Student: The site on D,D-heptose 1,7-bisphosphate phosphatase from Clostridium is mostly loops, with acidic, basic and aromatic side chains close together. How does a minibinder cover the greasy parts without stranding the charges? Here are the sequences.

Target: MNKAIFLDRDGVINDFKEYVRTPEDLIIFEEAKEGIKIATEAGYGIFVVTNQGGIEVGTLTEEELEKIHEKLIKEIEPYGEIREIVYCPFYDRNASCRKPNPTMLLELIEKYNINAKESWMIGDRDTDVEAGIKAGCKTGKIGEFCDKANVNGSNLLKVIKKILKYK

Starting binder: MKYKPLNKEQHYKKLKYLEPMFSAELAELARLYNKAASKKNPSERTLQRIDYLGKEYLRALFAYGDIQFVIKQLEQ

Backbone model:
């Protein structure tokens, strides 16, 4: 695999909810499904990298998170394969896995022999853009304009369309 | 990355460490929000910033509430 798109989960793939605690809470955007489809058709491997600090707090177990991610993979499968979902279980800003640290991205890049320079990190927070930059990736920002991102758009589909046209 | 569970005492100490971090973040987000929201005739970029800061505030508020709730459970 030579190129990838790394996606944040909340506010990118699924509706902005601070309380995704069960599979029923996970409401996937229809435009995100189409975005993943056209990215997959363009030859990108799809990965998810998400901060899940509820685990550290104790309001979410890893077992519960696994069930949420099983639903995510299943619902996305008709559109494209999510190759792996990686999460950071800490709210602690000093935790090495937590975005904006590039750790989760760098681990996937090494594991799958990904070309970071041909790959993208997409998120709705500035910390996602920073993690992508630190990992050597290009970046897409959803929502508020980010000067540091290579492309900006109002949702995942619009960002991915700009990625596919990106010089 | 798998989470290694903390025992009750370690969990309590971690949450007591995190609690003031989130309260300070809430105060700063409120300050930034109020600054942006006070602008006369706000631009499209200013409106986007108000919306972003509001969402960031809610995210921090939820995390802070969860931390406080679990701390209180552990103090019983």

Tutor: Burying a polar group costs it its water, so the binder generally has to offer a partner in exchange. This one has 76 residues and approaches with two helices and an N-terminal loop. All the structures and outcomes we discuss are computed, and none has been tested experimentally.

Student: What does G65R do?

Tutor: It is predicted to strengthen binding. Gly65, in the binder's second helix, has no lasting contact, and the arginine only grazes target Glu18. So light a contact explains little, though arginine also suits a helix better than glycine does. G65R enters the parent sequence, the best design so far, on which each new variant is built.

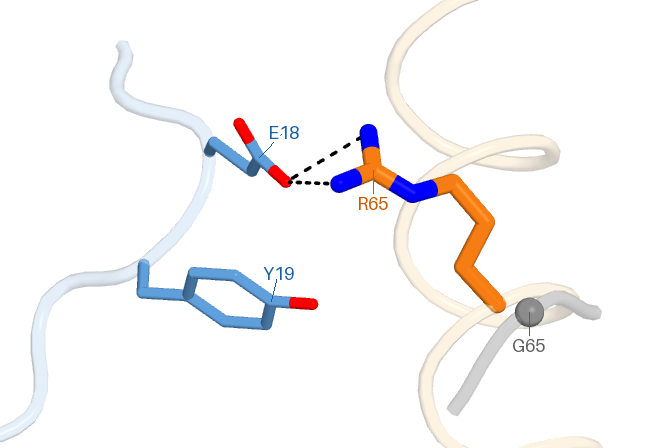
G65R near target Glu18 and Tyr19, with the old side chain gray, the new one orange and target residues blue. Throughout, dashed lines are the polar contacts of just the one model drawn; the discussion ignores those that don't recur across predictions.

Student: And M21Q, in the first helix?

Tutor: Predicted binding is about the same. Methionine rests against target Arg93; glutamine does too, and adds a hydrogen bond to the backbone of target Tyr91. That bond may only repay the cost of taking an amide out of water. The parent sequence stays as it is.

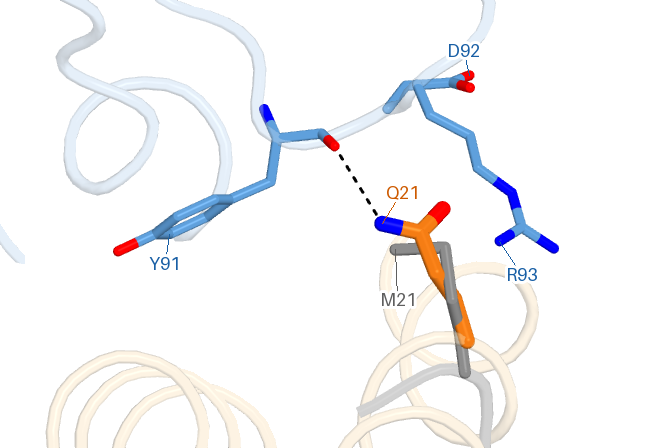
M21Q beside target Tyr91, Asp92 and Arg93.

Student: How about L15I with R49K?

Tutor: The pair is predicted to weaken binding greatly and is dropped. Binder Ile15 still meets target Val57, as leucine does. Binder Arg49, however, forms a salt bridge with target Glu144, which the shorter lysine hardly reaches. Binder Lys14 also loses its bridge to target Asp92. The lysine substitution is a suspect, but this variant cannot separate the two mutations.

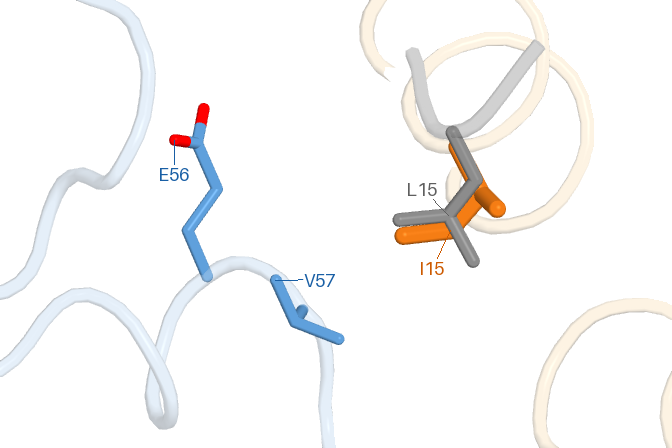
L15I with target Glu56 and Val57.

Student: What comes of P20A and L61N?

Tutor: Together they are predicted to strengthen binding, and both join the parent sequence. Neither position holds a steady target contact before or after. Elsewhere, binder Met1 gains contact with target Pro89 and Phe90, and binder Met21 with target Tyr91, while binder Gln48 loses its contacts. Removing a proline may relax the first helix, but neither mutation can be credited individually.

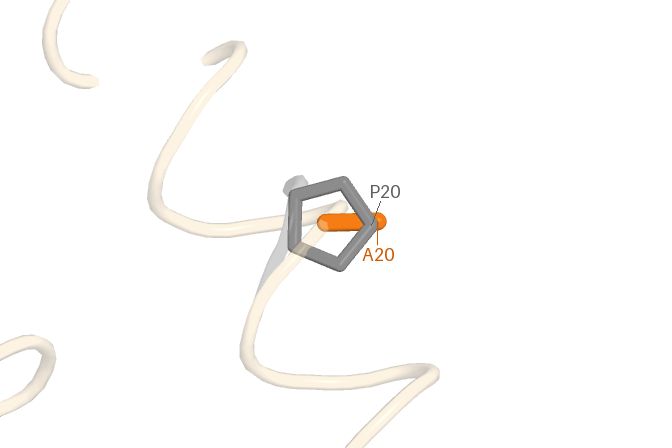
P20A, with no target residue close enough to draw.

Student: What happens with L18V and Y52D?

Tutor: They are predicted to weaken binding sharply, so neither is kept. Binder Leu18 spans target Glu56, Tyr91 and Asp92, while the smaller valine reaches only Asp92. Binder Tyr52 lies against target Arg125 and Glu144 and hydrogen-bonds to the backbone of target Asp126. Aspartate gives up that bond and puts negative charge near Asp126 and Glu144. Lost packing and repulsion could both contribute.

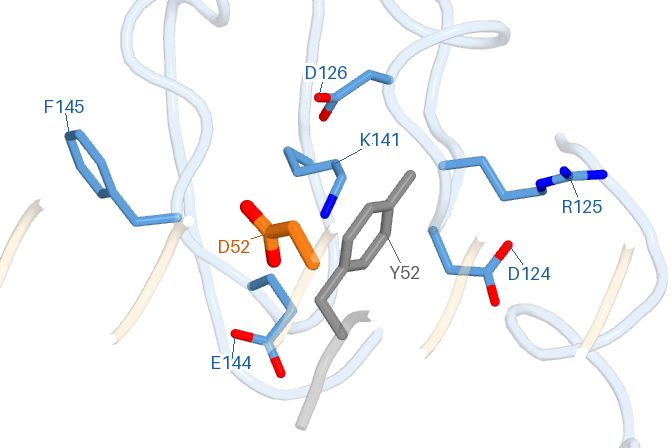
Y52D among target Asp124, Arg125, Asp126, Lys141, Glu144 and Phe145.

Student: And L18K with F22I?

Tutor: This variant is predicted to weaken binding and is set aside. Binder Lys18 makes a salt bridge with target Glu56 and touches target Val57, but leaves Tyr91 and Asp92. Binder Ile22 keeps the phenylalanine's contact with target Tyr91. The whole binder shifts, so the new bridge may come at the expense of the wider fit.

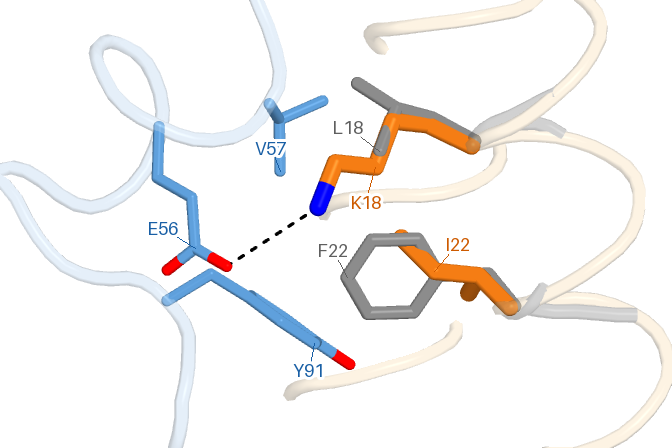
L18K and F22I near target Glu56, Val57 and Tyr91, with the old binder laid onto the new pose.

Student: What about R59K with F62L?

Tutor: Binding is predicted to hold roughly steady. Like arginine, binder Lys59 contacts target Phe16, bridges to target Asp124 and bonds through its backbone to target Tyr19, though it no longer leans on target Arg125. Binder Leu62 keeps target Tyr19 and lets go of target Glu18. The essential chemistry seems preserved, but with no gain the parent sequence stands.

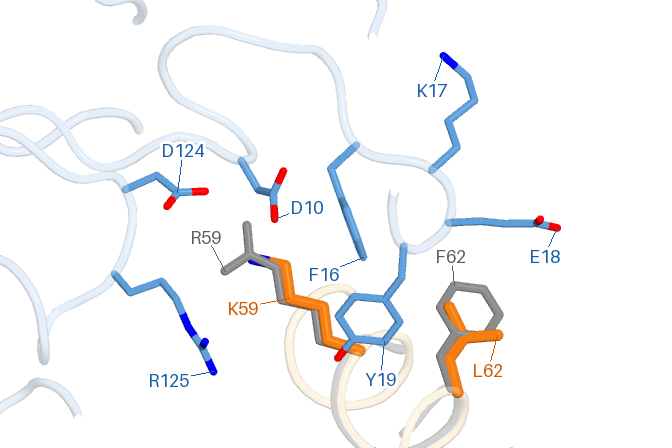
R59K and F62L near target Phe16, Glu18, Tyr19, Asp124 and Arg125.

Student: How do K2S and L18H fare?

Tutor: They are predicted to weaken binding severely and are discarded. Binder position 2 merely brushes the target with either residue. Binder His18 keeps leucine's neighbours, adds target Val57 and hydrogen-bonds to target Glu56, yet binder Met1 loses target Tyr87, Pro89 and Phe90. A polar ring may sit poorly in leucine's place, though K2S could also disturb the N-terminus.

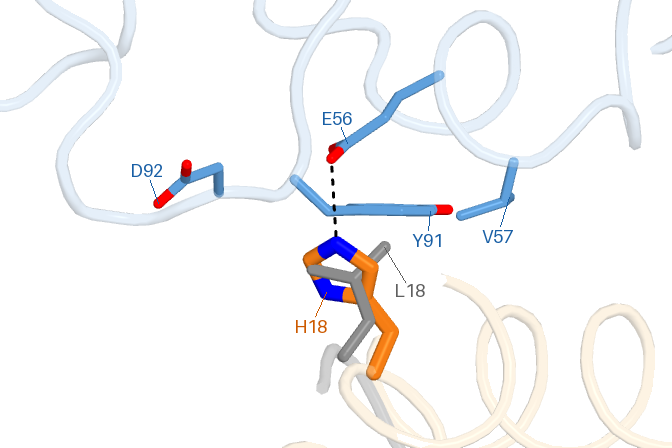
L18H among target Glu56, Val57, Tyr91 and Asp92.

Student: What does H11M do?

Tutor: It is predicted to weaken binding greatly, so the histidine stays. Binder His11 hydrogen-bonds to the backbone of target Val57. Methionine cannot replace that bond and only skims target Glu56. Binder Tyr3 also loses hold of target Glu62, suggesting that the histidine helps position the N-terminal loop.

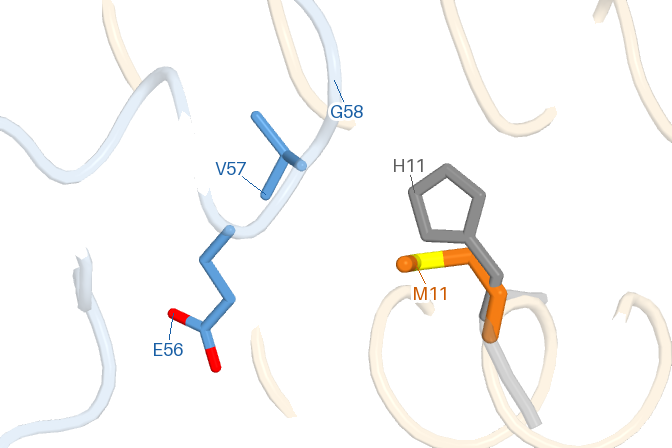
H11M beside target Glu56, Val57 and Gly58.

Student: And L18F?

Tutor: Here the mutation is predicted to weaken binding by a wide margin, and it is not kept. Phenylalanine meets the same target residues as leucine: Glu56, Tyr91 and Asp92. Elsewhere, binder Met21 loses target Tyr91 and binder Tyr52 loses its bond to target Asp126, perhaps because the bulky ring nudges the helices. With all the variants at position 18 considered, size and shape appear to matter, and hydrophobicity alone is not enough.

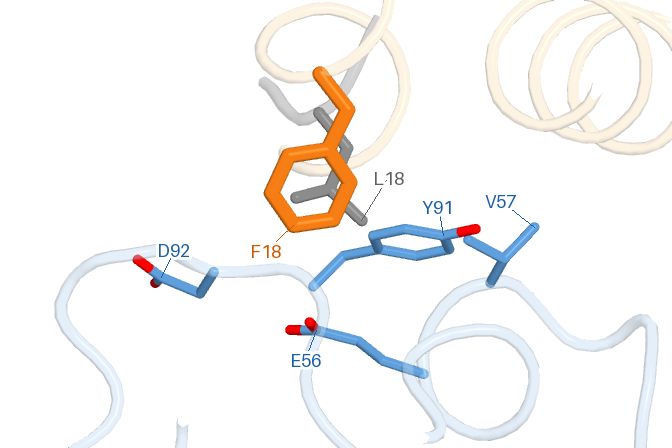
L18F among target Glu56, Val57, Tyr91 and Asp92.

Student: What about L15I by itself?

Tutor: Predicted binding barely moves, and the parent sequence keeps leucine. Either side chain gives target Val57 a hydrophobic partner. That points toward R49K as the cause of the earlier pair's loss, although the parent sequence has changed since then.

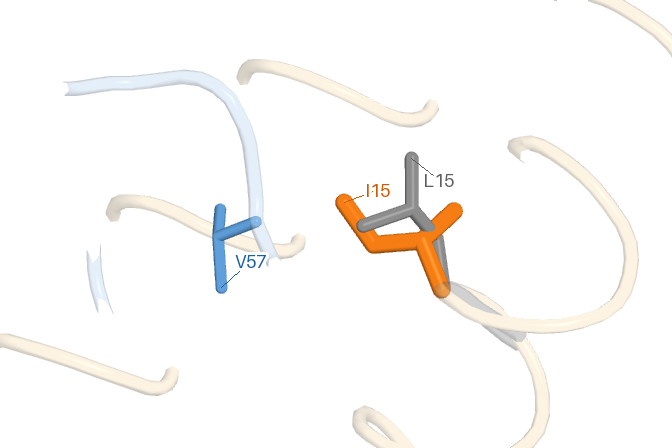
L15I next to target Val57.

Student: How does K14H with A63E turn out?

Tutor: There is no clear change in predicted binding, so neither is adopted. Binder Lys14 forms salt bridges with target Glu56 and Asp92, whereas histidine offers a hydrogen bond to Glu56. Binder Glu63 keeps alanine's contact with target Tyr91, and adds a hydrogen bond to target Tyr19 and a bridge to target Arg93. A loss at one position may offset a gain at the other.

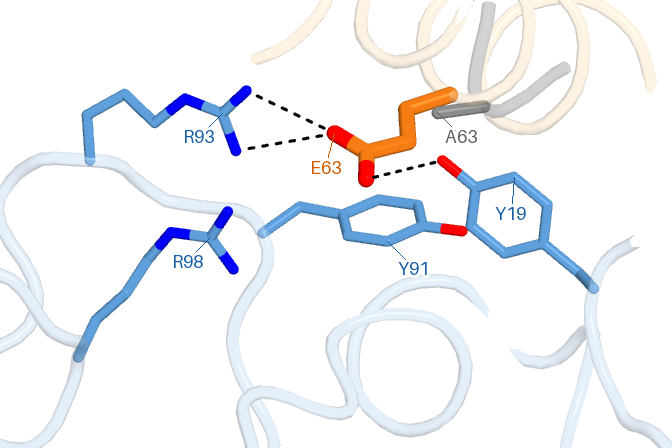
A63E among target Tyr19, Tyr91, Arg93 and Arg98.

Student: And R59E?

Tutor: That is predicted to weaken binding drastically, and arginine remains. Binder Arg59 sits near the like charge of target Arg125, and glutamate does form bridges to target Arg125 and Arg98. But it abandons target Phe16, the bridge to target Asp124 and the backbone bond to target Tyr19. Since lysine preserves these and is tolerated, the spot seems to prefer a long, positive side chain.

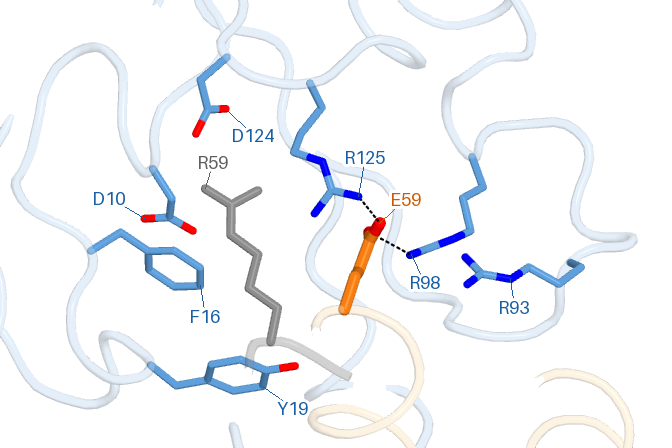
R59E among target Phe16, Tyr19, Arg93, Arg98, Asp124 and Arg125.

Student: What do S23E and F62W do?

Tutor: They leave predicted binding much as it is and are not carried forward. Binder position 23 has no steady contact either way. Binder Trp62 adds target Lys17 to the phenylalanine's contacts with target Glu18 and Tyr19, but the extra surface brings no evident benefit.

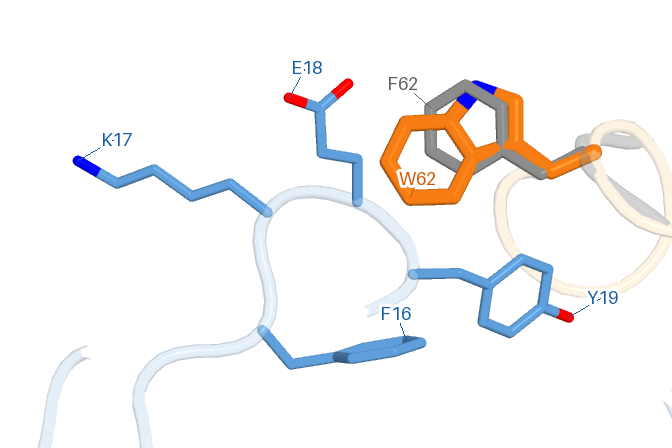
F62W beside target Phe16, Lys17, Glu18 and Tyr19.

Student: And L15M?

Tutor: Binding is predicted to be essentially unchanged, so leucine stays. Methionine covers target Val57 just as leucine and isoleucine do. This position appears to accept hydrophobic side chains of several shapes.

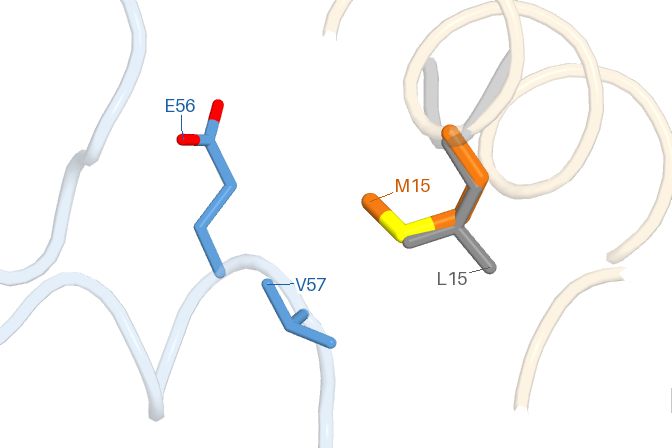
L15M with target Glu56 and Val57.

Student: What is the effect of Y3K?

Tutor: It is predicted to weaken binding and is left out. Binder Tyr3 nestles among target Ile55, Glu56, Glu62, Pro89 and Phe90, with a backbone hydrogen bond to Glu62. Lysine retains only Phe90, and binder Met1 loses target Tyr87 and Pro89. Despite the nearby glutamates, a broad ring seems more useful here than a positive charge.

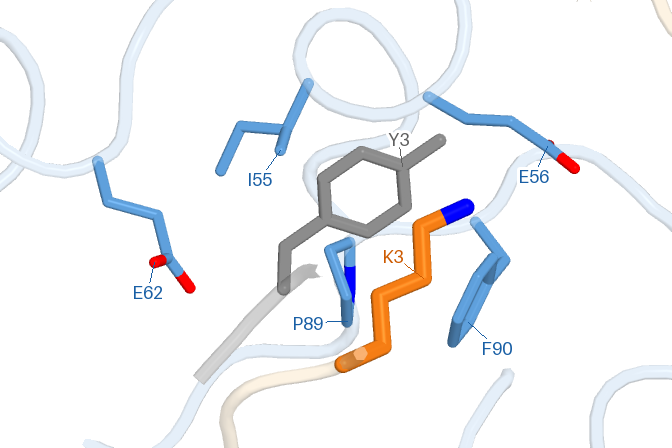
Y3K among target Ile55, Glu56, Glu62, Pro89 and Phe90.

Student: How about P42K with F62W?

Tutor: Predicted binding is about level, and the parent sequence is retained. Position 42, in the binder's connecting loop, makes no lasting contact as proline or lysine. Binder Trp62 now reaches target Phe16 and Lys17 as well as Glu18 and Tyr19, again without apparent reward.

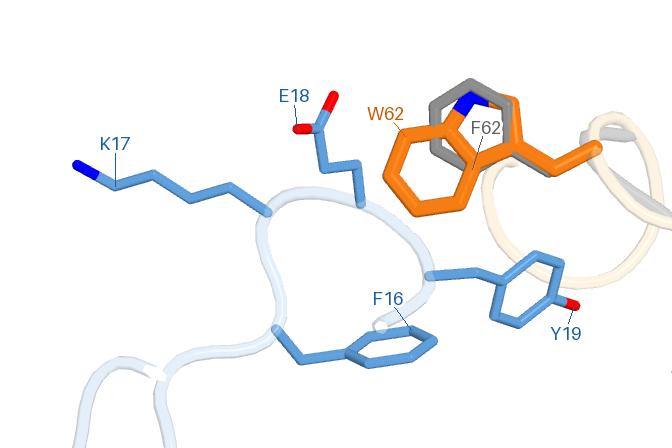
F62W against target Phe16, Lys17, Glu18 and Tyr19.

Student: And M21Q with A36L?

Tutor: This pair is predicted to strengthen binding, and both enter the parent sequence. Where methionine rests against target Tyr91 and Arg93, binder Gln21 hydrogen-bonds to their backbones and still lies along Arg93. Binder position 36 has no steady contact before or after. Elsewhere, binder Arg49 gains a bridge to target Asp126, while binder Met1 loses target Pro89 and Phe90. M21Q alone makes little difference in an earlier parent sequence, so the gain could reflect A36L, the combination or the changed background.

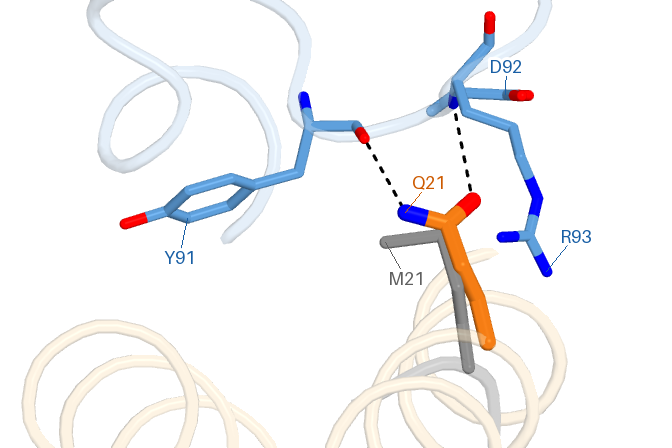
M21Q alongside target Tyr91, Asp92 and Arg93.

Student: Which design is best overall?

Tutor: That last variant, carrying P20A, M21Q, A36L, L61N and G65R. It is predicted to bind far more strongly than the starting binder, with a confidently modelled interface.

Final binder: MKYKPLNKEQHYKKLKYLEAQFSAELAELARLYNKLASKKNPSERTLQRIDYLGKEYLRANFAYRDIQFVIKQLEQ

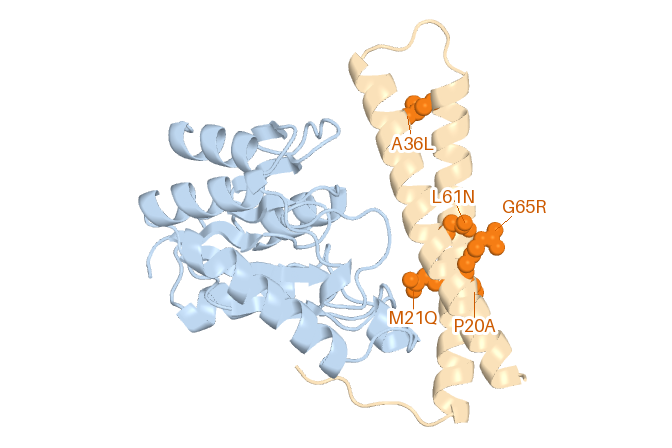
The whole final complex, with the target pale blue, the binder pale orange and side chains that differ from the start as orange spheres.

Student: So what does this target want from a binder?

Tutor: At the N-terminal end, the predictions favor a broad aromatic at binder position 3, against target Pro89 and Phe90, and a histidine at 11 that bonds to the backbone of target Val57. They favor a hydrophobic residue at 15 and specifically leucine at 18, between target Glu56, Tyr91 and Asp92. Glutamine at 21 suits the neighbouring target backbone.

In the second helix, they favor a long, positive side chain at 59 for target Asp124. On evidence from paired mutations, they also favor arginine at 49 and tyrosine at 52, near target Asp126 and Glu144. Position 62 tolerates several hydrophobic sizes, and positions with little or no target contact are worth exploring, since every improved variant changes at least one.

They argue against negative charge at 59 and probably 52, against resizing binder Leu18, and against giving up the ring at 3 or the hydrogen bond at 11. A new salt bridge or hydrogen bond is unlikely to help if it costs the surrounding fit.